# Nanobody design review: Knr4/Smi1-like domain-containing protein

The target was a Knr4/Smi1-like domain-containing protein from Gammaproteobacteria.

Target sequence: MDIKLKVKELIAEGYVEGELQVDPLWYIIWEPEEIEQFNSEYQFSKYAPEFIGFGESGSNELLAVNDKGEVFTIPAIGMESQYAEKIASSIDELKQYMEKTI

Starting nanobody, numbered sequentially along the chain: QVQLVESGGGLVQAGGSLRLSCAVSGRSSVTNIIGWFRQAPGKEREFVAGIDWDDGSTYVADSAKGRFTISRDNAKNSVYLQMDSLKPEDTALYYCAALRFVYNVDGTLIPRPYYWGQGTQVTVSS

Predicted complex (target, then binder):
Amino acid sequence: MDIKLKVKELIAEGYVEGELQVDPLWYIIWEPEEIEQFNSEYQFSKYAPEFIGFGESGSNELLAVNDKGEVFTIPAIGMESQYAEKIASSIDELKQYMEKTI
Amino acid sequence: QVQLVESGGGLVQAGGSLRLSCAVSGRSSVTNIIGWFRQAPGKEREFVAGIDWDDGSTYVADSAKGRFTISRDNAKNSVYLQMDSLKPEDTALYYCAALRFVYNVDGTLIPRPYYWGQGTQVTVSS
């Protein structure tokens, strides 16, 4: 999955930040140029190697996808793969829960 | 989304004062703090001060405490940085930013900017 392309498409469609109709209730999408940097800073390859982060949500949760394109929240602090919670089967489904950025 | 426009920069002698303004437009459901960062030549951007738009709580970096005061005017959608007792080391490009405090991976609370202005130059001569 080309997460940088998907994030670029989300932003172009008006999904930058807003309310999320599932827990944790809001989102912000990282810029495509920030994805590699933030994945390194949060140490996804060490603590949750099957996931790639692409955004943030409330309560110090990150938005991430697995290799199947399924969308999860995962804690930024104390990150482990077992703490990821699935919130959508794809980014296209996630959009149904995302309010467009005003 | 948030747009931020800085003004008020300029040249001032050491010991002098300047007041920076940041006009804020648009909305963010994520960023609750408007603040100032600065970047001196050859250095990284550093947090200077911030104010919570909703409750007015202020946050001031140690290097600016006692000299800089941050305030807001909700009627004008503006944030101000009053800079007193200026020193040559305060010379920098000053950026307004919309941010949230987040926990870093080590559990430290840090300012995380999401939106930036274009910057206004402050130059303090000796």

All structures and binding effects described here were predicted by computation, not measured in a laboratory.

1. T31I, in CDR1, was predicted to bind better than the starting design. Threonine had made no consistent contact, whereas isoleucine packed against target Glu17 and Ile28, suggesting that these strand residues suited a larger nonpolar neighbor. Elsewhere, binder Arg100 gained a salt bridge to target Glu56, and binder Ser29 lost a backbone hydrogen bond to target Glu17. This candidate became the parent.

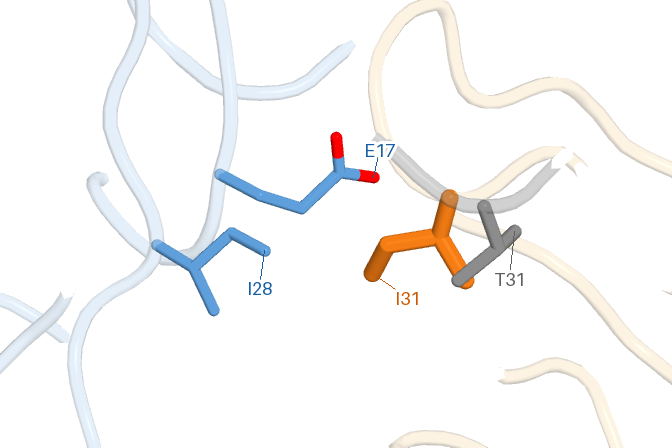
T31I beside target Glu17 and Ile28, with the old side chain gray, the new one orange and target residues blue. Only one of the repeated predictions is pictured each time, with dashes for its possible hydrogen bonds; the text goes by what most predictions agree on, which may be fewer bonds.

2. S29L in CDR1, with R100V and G107Y in CDR3, was predicted to bind far worse, and the parent stayed. Binder Ser29 and Gly107 had only grazed the target, while Arg100 had lain against target Trp26 and paired with Glu56. Valine could not keep that salt bridge, but the candidate had no reliable pose and the cause could not be isolated.

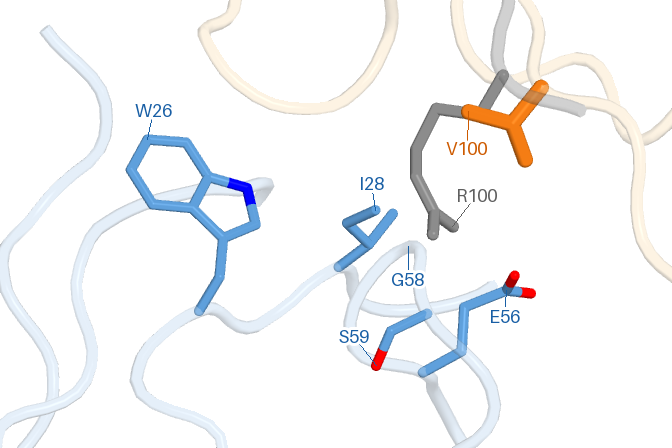
R100V with target Trp26, Ile28 and Glu56.

3. V105T, in CDR3, gave a candidate predicted to bind far worse, which was dropped. Valine had packed against target Tyr42. Threonine replaces a methyl group with a hydroxyl, which may have lacked a partner beside that ring, though no dependable pose emerged to check this.

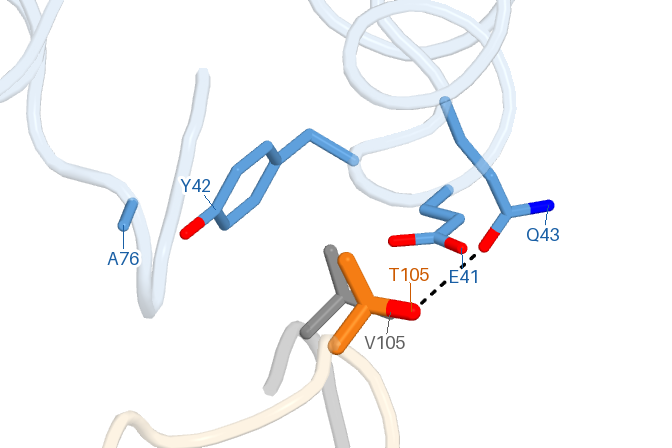
V105T near target Glu41, Tyr42 and Gln43.

4. With Y114K in CDR3, the nanobody was predicted to bind better. Tyrosine had packed on target Ile28 and hydrogen-bonded to Glu56. Lysine kept the Ile28 packing but instead bonded to the target's Ile29 backbone and formed a salt bridge with Glu31, so its long, positively tipped chain seemed to suit this greasy patch with an acidic edge. Binder Arg100 also picked up target Ile28, and binder Tyr103 gained packing and a backbone hydrogen bond with target Ser59. The change was carried forward.

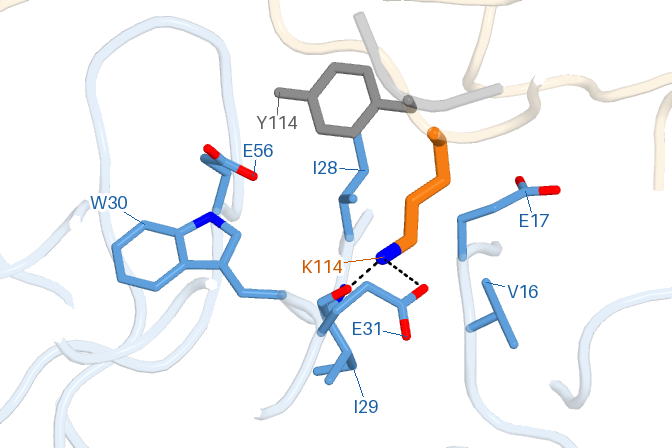
Y114K among target Ile28, Ile29, Glu31 and Glu56.

5. V30R in CDR1, with Y103T and N104Y in CDR3, was predicted to bind far worse and was discarded. Binder Val30 had sat against target Gly18, Trp26 and Ile28, binder Tyr103 had covered target Ser59, Asn60 and Ile77, and binder Asn104 had made only glancing contact. A charge on the hydrophobic patch or the loss of the aromatic ring could have been responsible, but no credible pose was found.

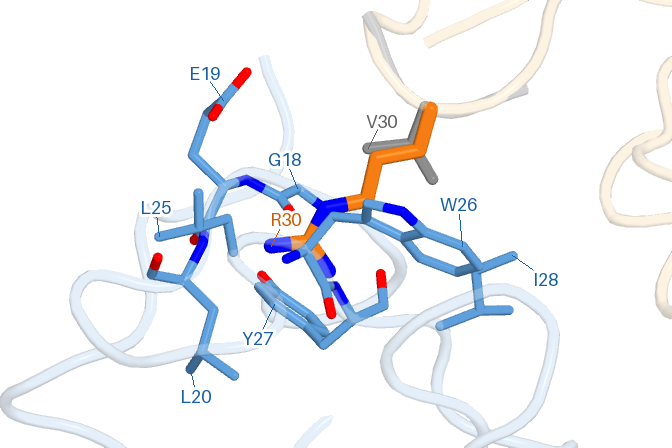
V30R, laid onto the parent's pose, near target Gly18, Trp26 and Ile28.

6. S28K and I31V in CDR1, plus F101Y in CDR3, were together predicted to bind far worse, leaving the parent in place. Binder Ser28 had hydrogen-bonded to target Glu17, binder Ile31 had packed on target Ile28, and binder Phe101 had just brushed target Ser59. Disturbed CDR1 contacts were a plausible cause, although the pose was too uncertain to tell.

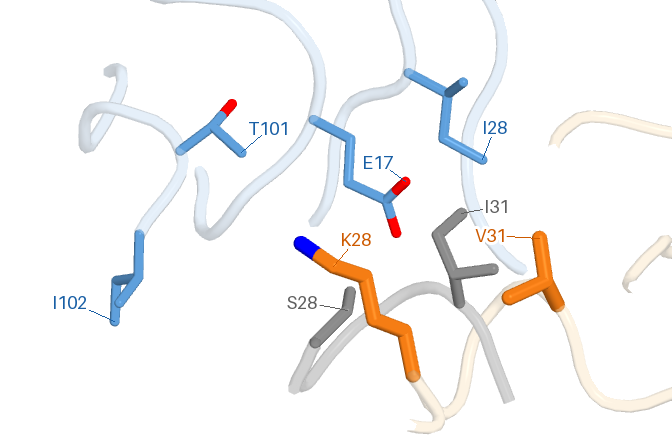
S28K and I31V near target Glu17 and Ile28.

7. V105Q, I110K and R112H, all in CDR3, produced a candidate predicted to bind better, and it became the parent. Where binder Val105 had by now only skimmed the surface, glutamine packed on target Tyr47 and hydrogen-bonded to the Ala76 backbone. Binder Lys110 rested on target Glu41, whereas isoleucine had lacked a steady contact. Binder Arg112 had packed on target Phe38, hydrogen-bonded to Tyr42 and formed a salt bridge with Glu56; histidine packed on both rings and hydrogen-bonded to Glu41 and Glu56. Binder Arg100 shifted from target Ile28 to Gly58, and binder Tyr103 let go of target Ser59. No single change could be credited.

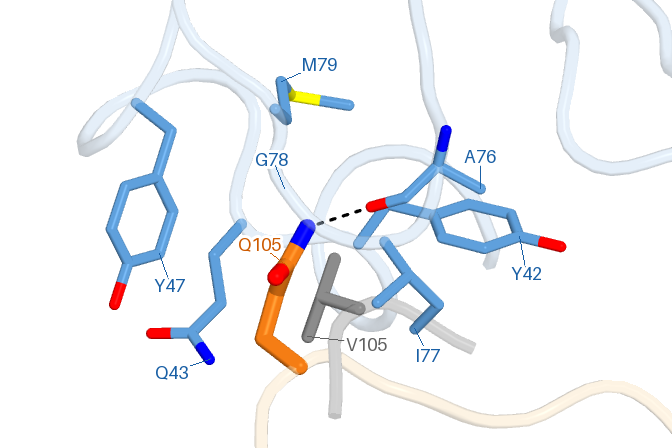
V105Q with target Tyr47, Ala76 and Gly78.

8. Q105Y was predicted to bind far worse and was not kept. Glutamine's packing on target Tyr47 and its bond to the Ala76 backbone gave way to packing on Gln43. The rigid ring apparently could not fit where the slender amide had reached.

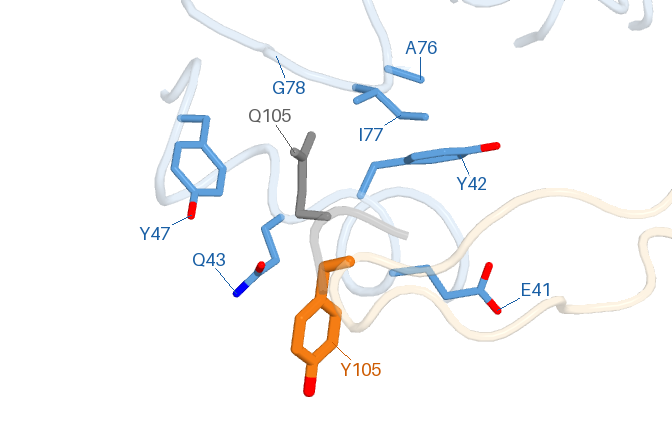
Q105Y near target Gln43, Tyr47 and Ala76.

9. After H112V, the nanobody was predicted to bind far worse, so histidine stayed. No reliable pose remained. Valine is short and cannot hydrogen-bond through its side chain, so it probably could not serve target Glu41 and Glu56 or cover Phe38 and Tyr42 as histidine had.

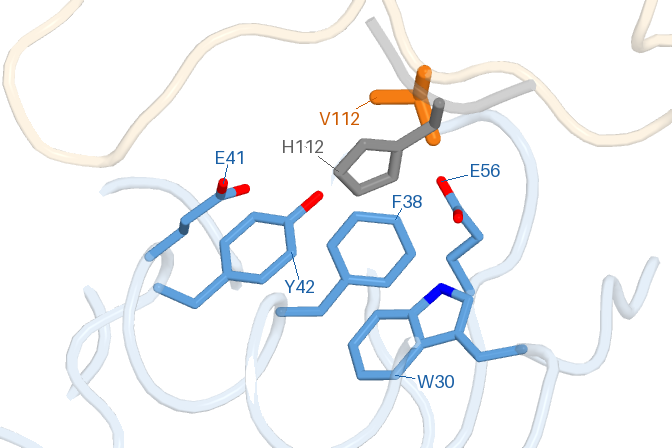
H112V with target Phe38, Glu41, Tyr42 and Glu56.

10. Q105M was predicted to bind far worse, and glutamine was retained. Methionine has similar reach and might have met target Tyr47, but it cannot donate a hydrogen bond to the Ala76 backbone. This suggested that the amide mattered at this length, although the candidate could not be placed with confidence.

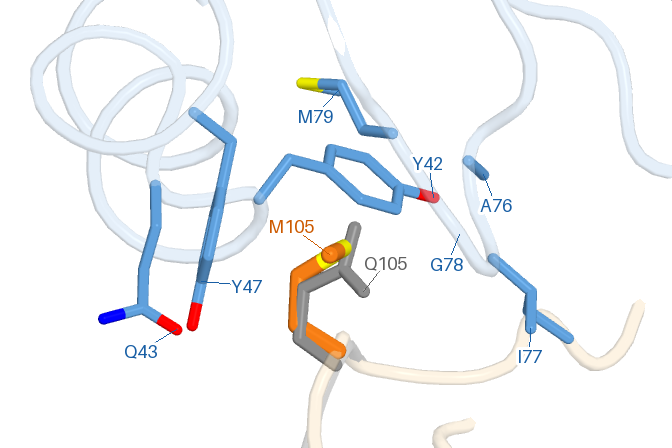
Q105M near target Tyr47 and Ala76.

11. P113R, in CDR3, yielded a candidate predicted to bind far worse, and it was set aside. Proline had made only marginal contact with target Glu34, and the candidate had no trustworthy pose, so contacts did not explain the result. Proline may have held the loop in shape between binder His112 and Lys114.

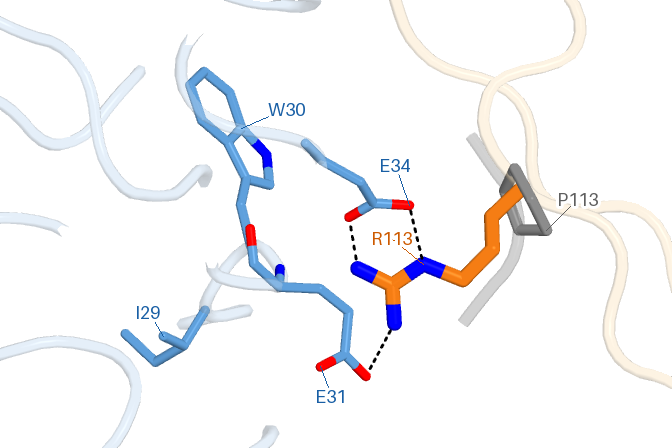
P113R near target Glu31 and Glu34.

12. R100K, V102L and Y115Q, all in CDR3, were predicted to bind far worse as a set, and none was kept. Binder Arg100 had engaged target Glu56 and Gly58, binder Val102 had lightly touched target Tyr42 and Glu56, and binder Tyr115 had both packed on and hydrogen-bonded to target Glu17. With no convincing pose, the loss of that ring was only one possible cause.

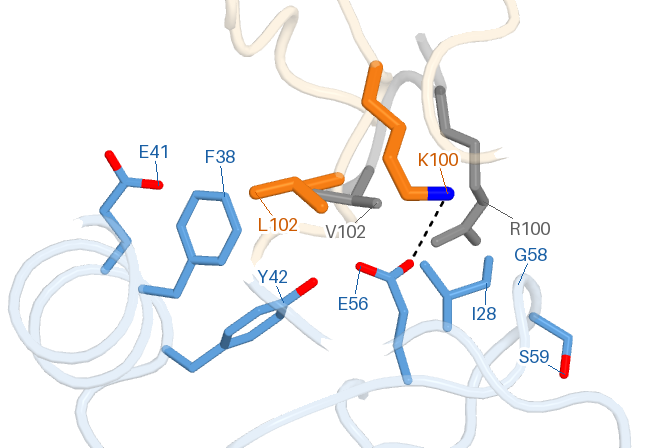
R100K and V102L near target Tyr42, Glu56 and Gly58.

13. Y115R alone was predicted to bind far worse, so the parent stood. Arginine might have paired with target Glu17, yet no dependable pose was found. Tyrosine's combination of a flat ring and a hydroxyl seemed to suit that glutamate better than an opposite charge did.

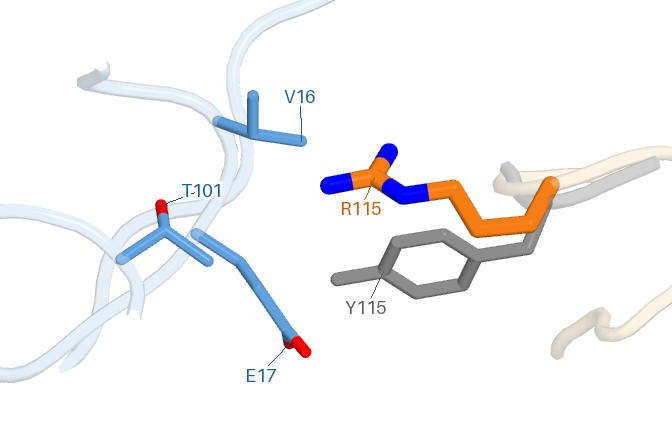
Y115R, laid onto the parent's pose, beside target Val16 and Glu17.

14. R100L was predicted to bind about as well as the parent, which was retained. Leucine gave up arginine's salt bridge to target Glu56 and its packing on Gly58, and packed on Ile28 instead. The salt bridge therefore appeared replaceable by hydrophobic contact.

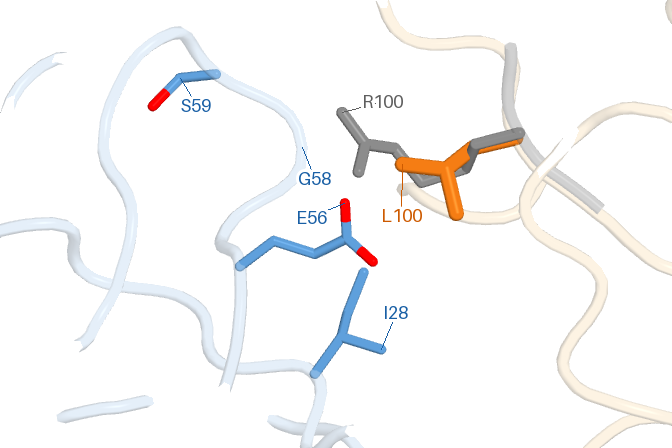
R100L with target Ile28, Glu56 and Gly58.

15. Combining R100K, H112F and Y115W gave a candidate predicted to bind far worse, which was dropped. Lysine kept the charge that had paired with target Glu56, but phenylalanine could not make histidine's hydrogen bonds to target Glu41 and Glu56, and tryptophan lacked the hydroxyl tyrosine had offered target Glu17. Either loss could have mattered, and no reliable pose was available to separate them.

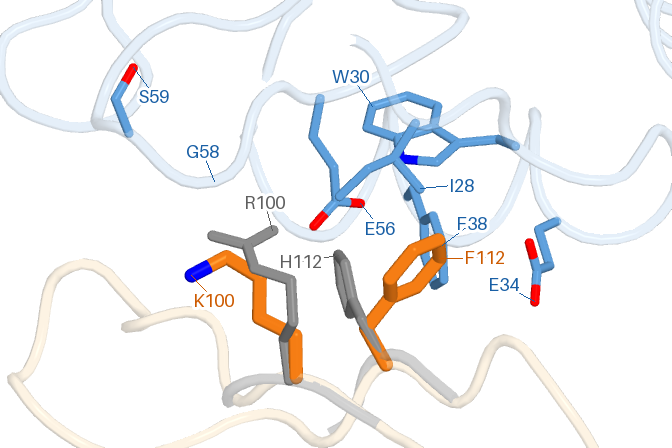
H112F and R100K, laid onto the parent's pose, near target Phe38, Glu56 and Gly58.

16. With K110Y, the candidate was predicted to bind better, and the change was kept. Tyrosine packed on target Glu41 as lysine had, suggesting that positive charge was unnecessary there. Binder Val102 now packed on target Tyr42, binder Asp106 hydrogen-bonded to target Gln43, and binder Gln105 moved its bond from the target's Ala76 backbone to that of Gly78. The broader ring may have helped seat the loop.

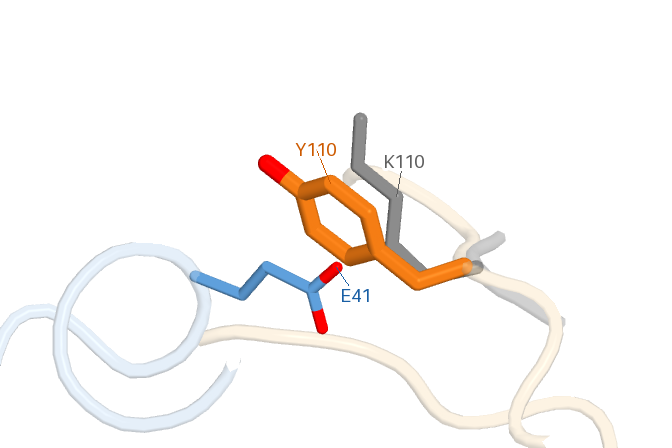
K110Y beside target Glu41.

That candidate was the best overall. It carried T31I, V105Q, I110Y, R112H and Y114K relative to the start, had a confidently modelled interface, and was predicted to bind far better than the starting design.

Final sequence: QVQLVESGGGLVQAGGSLRLSCAVSGRSSVINIIGWFRQAPGKEREFVAGIDWDDGSTYVADSAKGRFTISRDNAKNSVYLQMDSLKPEDTALYYCAALRFVYNQDGTLYPHPKYWGQGTQVTVSS

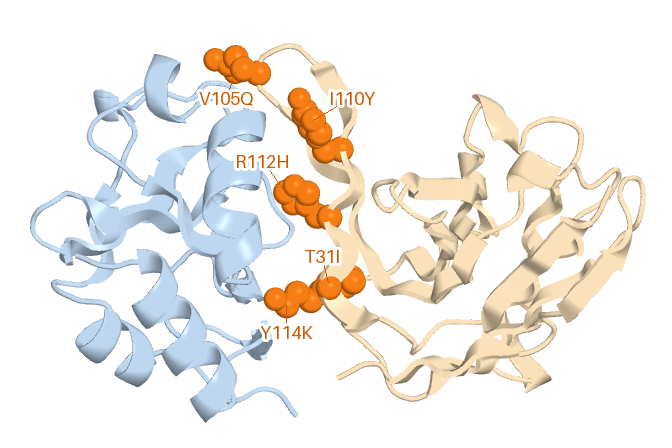
The final complex, with the target pale blue, the binder pale orange and side chains that differ from the start shown as orange spheres.

Against this target, the predictions favored nonpolar cover for the Trp26 and Ile28 strand, supplied by binder Val30 and Ile31, with binder Lys114 crossing target Ile28 to reach Glu31. Around target Glu17, they favored binder Tyr115, supported by a hydrogen bond from binder Ser28. At target Phe38, Tyr42, Glu41 and Glu56, they favored a binder residue 112 able both to pack and to donate hydrogen bonds, as histidine did. Binder position 105 did best with glutamine reaching target Tyr47 and the nearby backbone, and position 110 with tyrosine against target Glu41. Binder position 100 accepted arginine or leucine.

The predictions argued against threonine, tyrosine or methionine at binder position 105, valine at 112, and arginine at 113 or 115. Although the target surface was acidic, they favored positive charge only selectively, and packing and hydrogen-bond fit appeared to matter at least as much.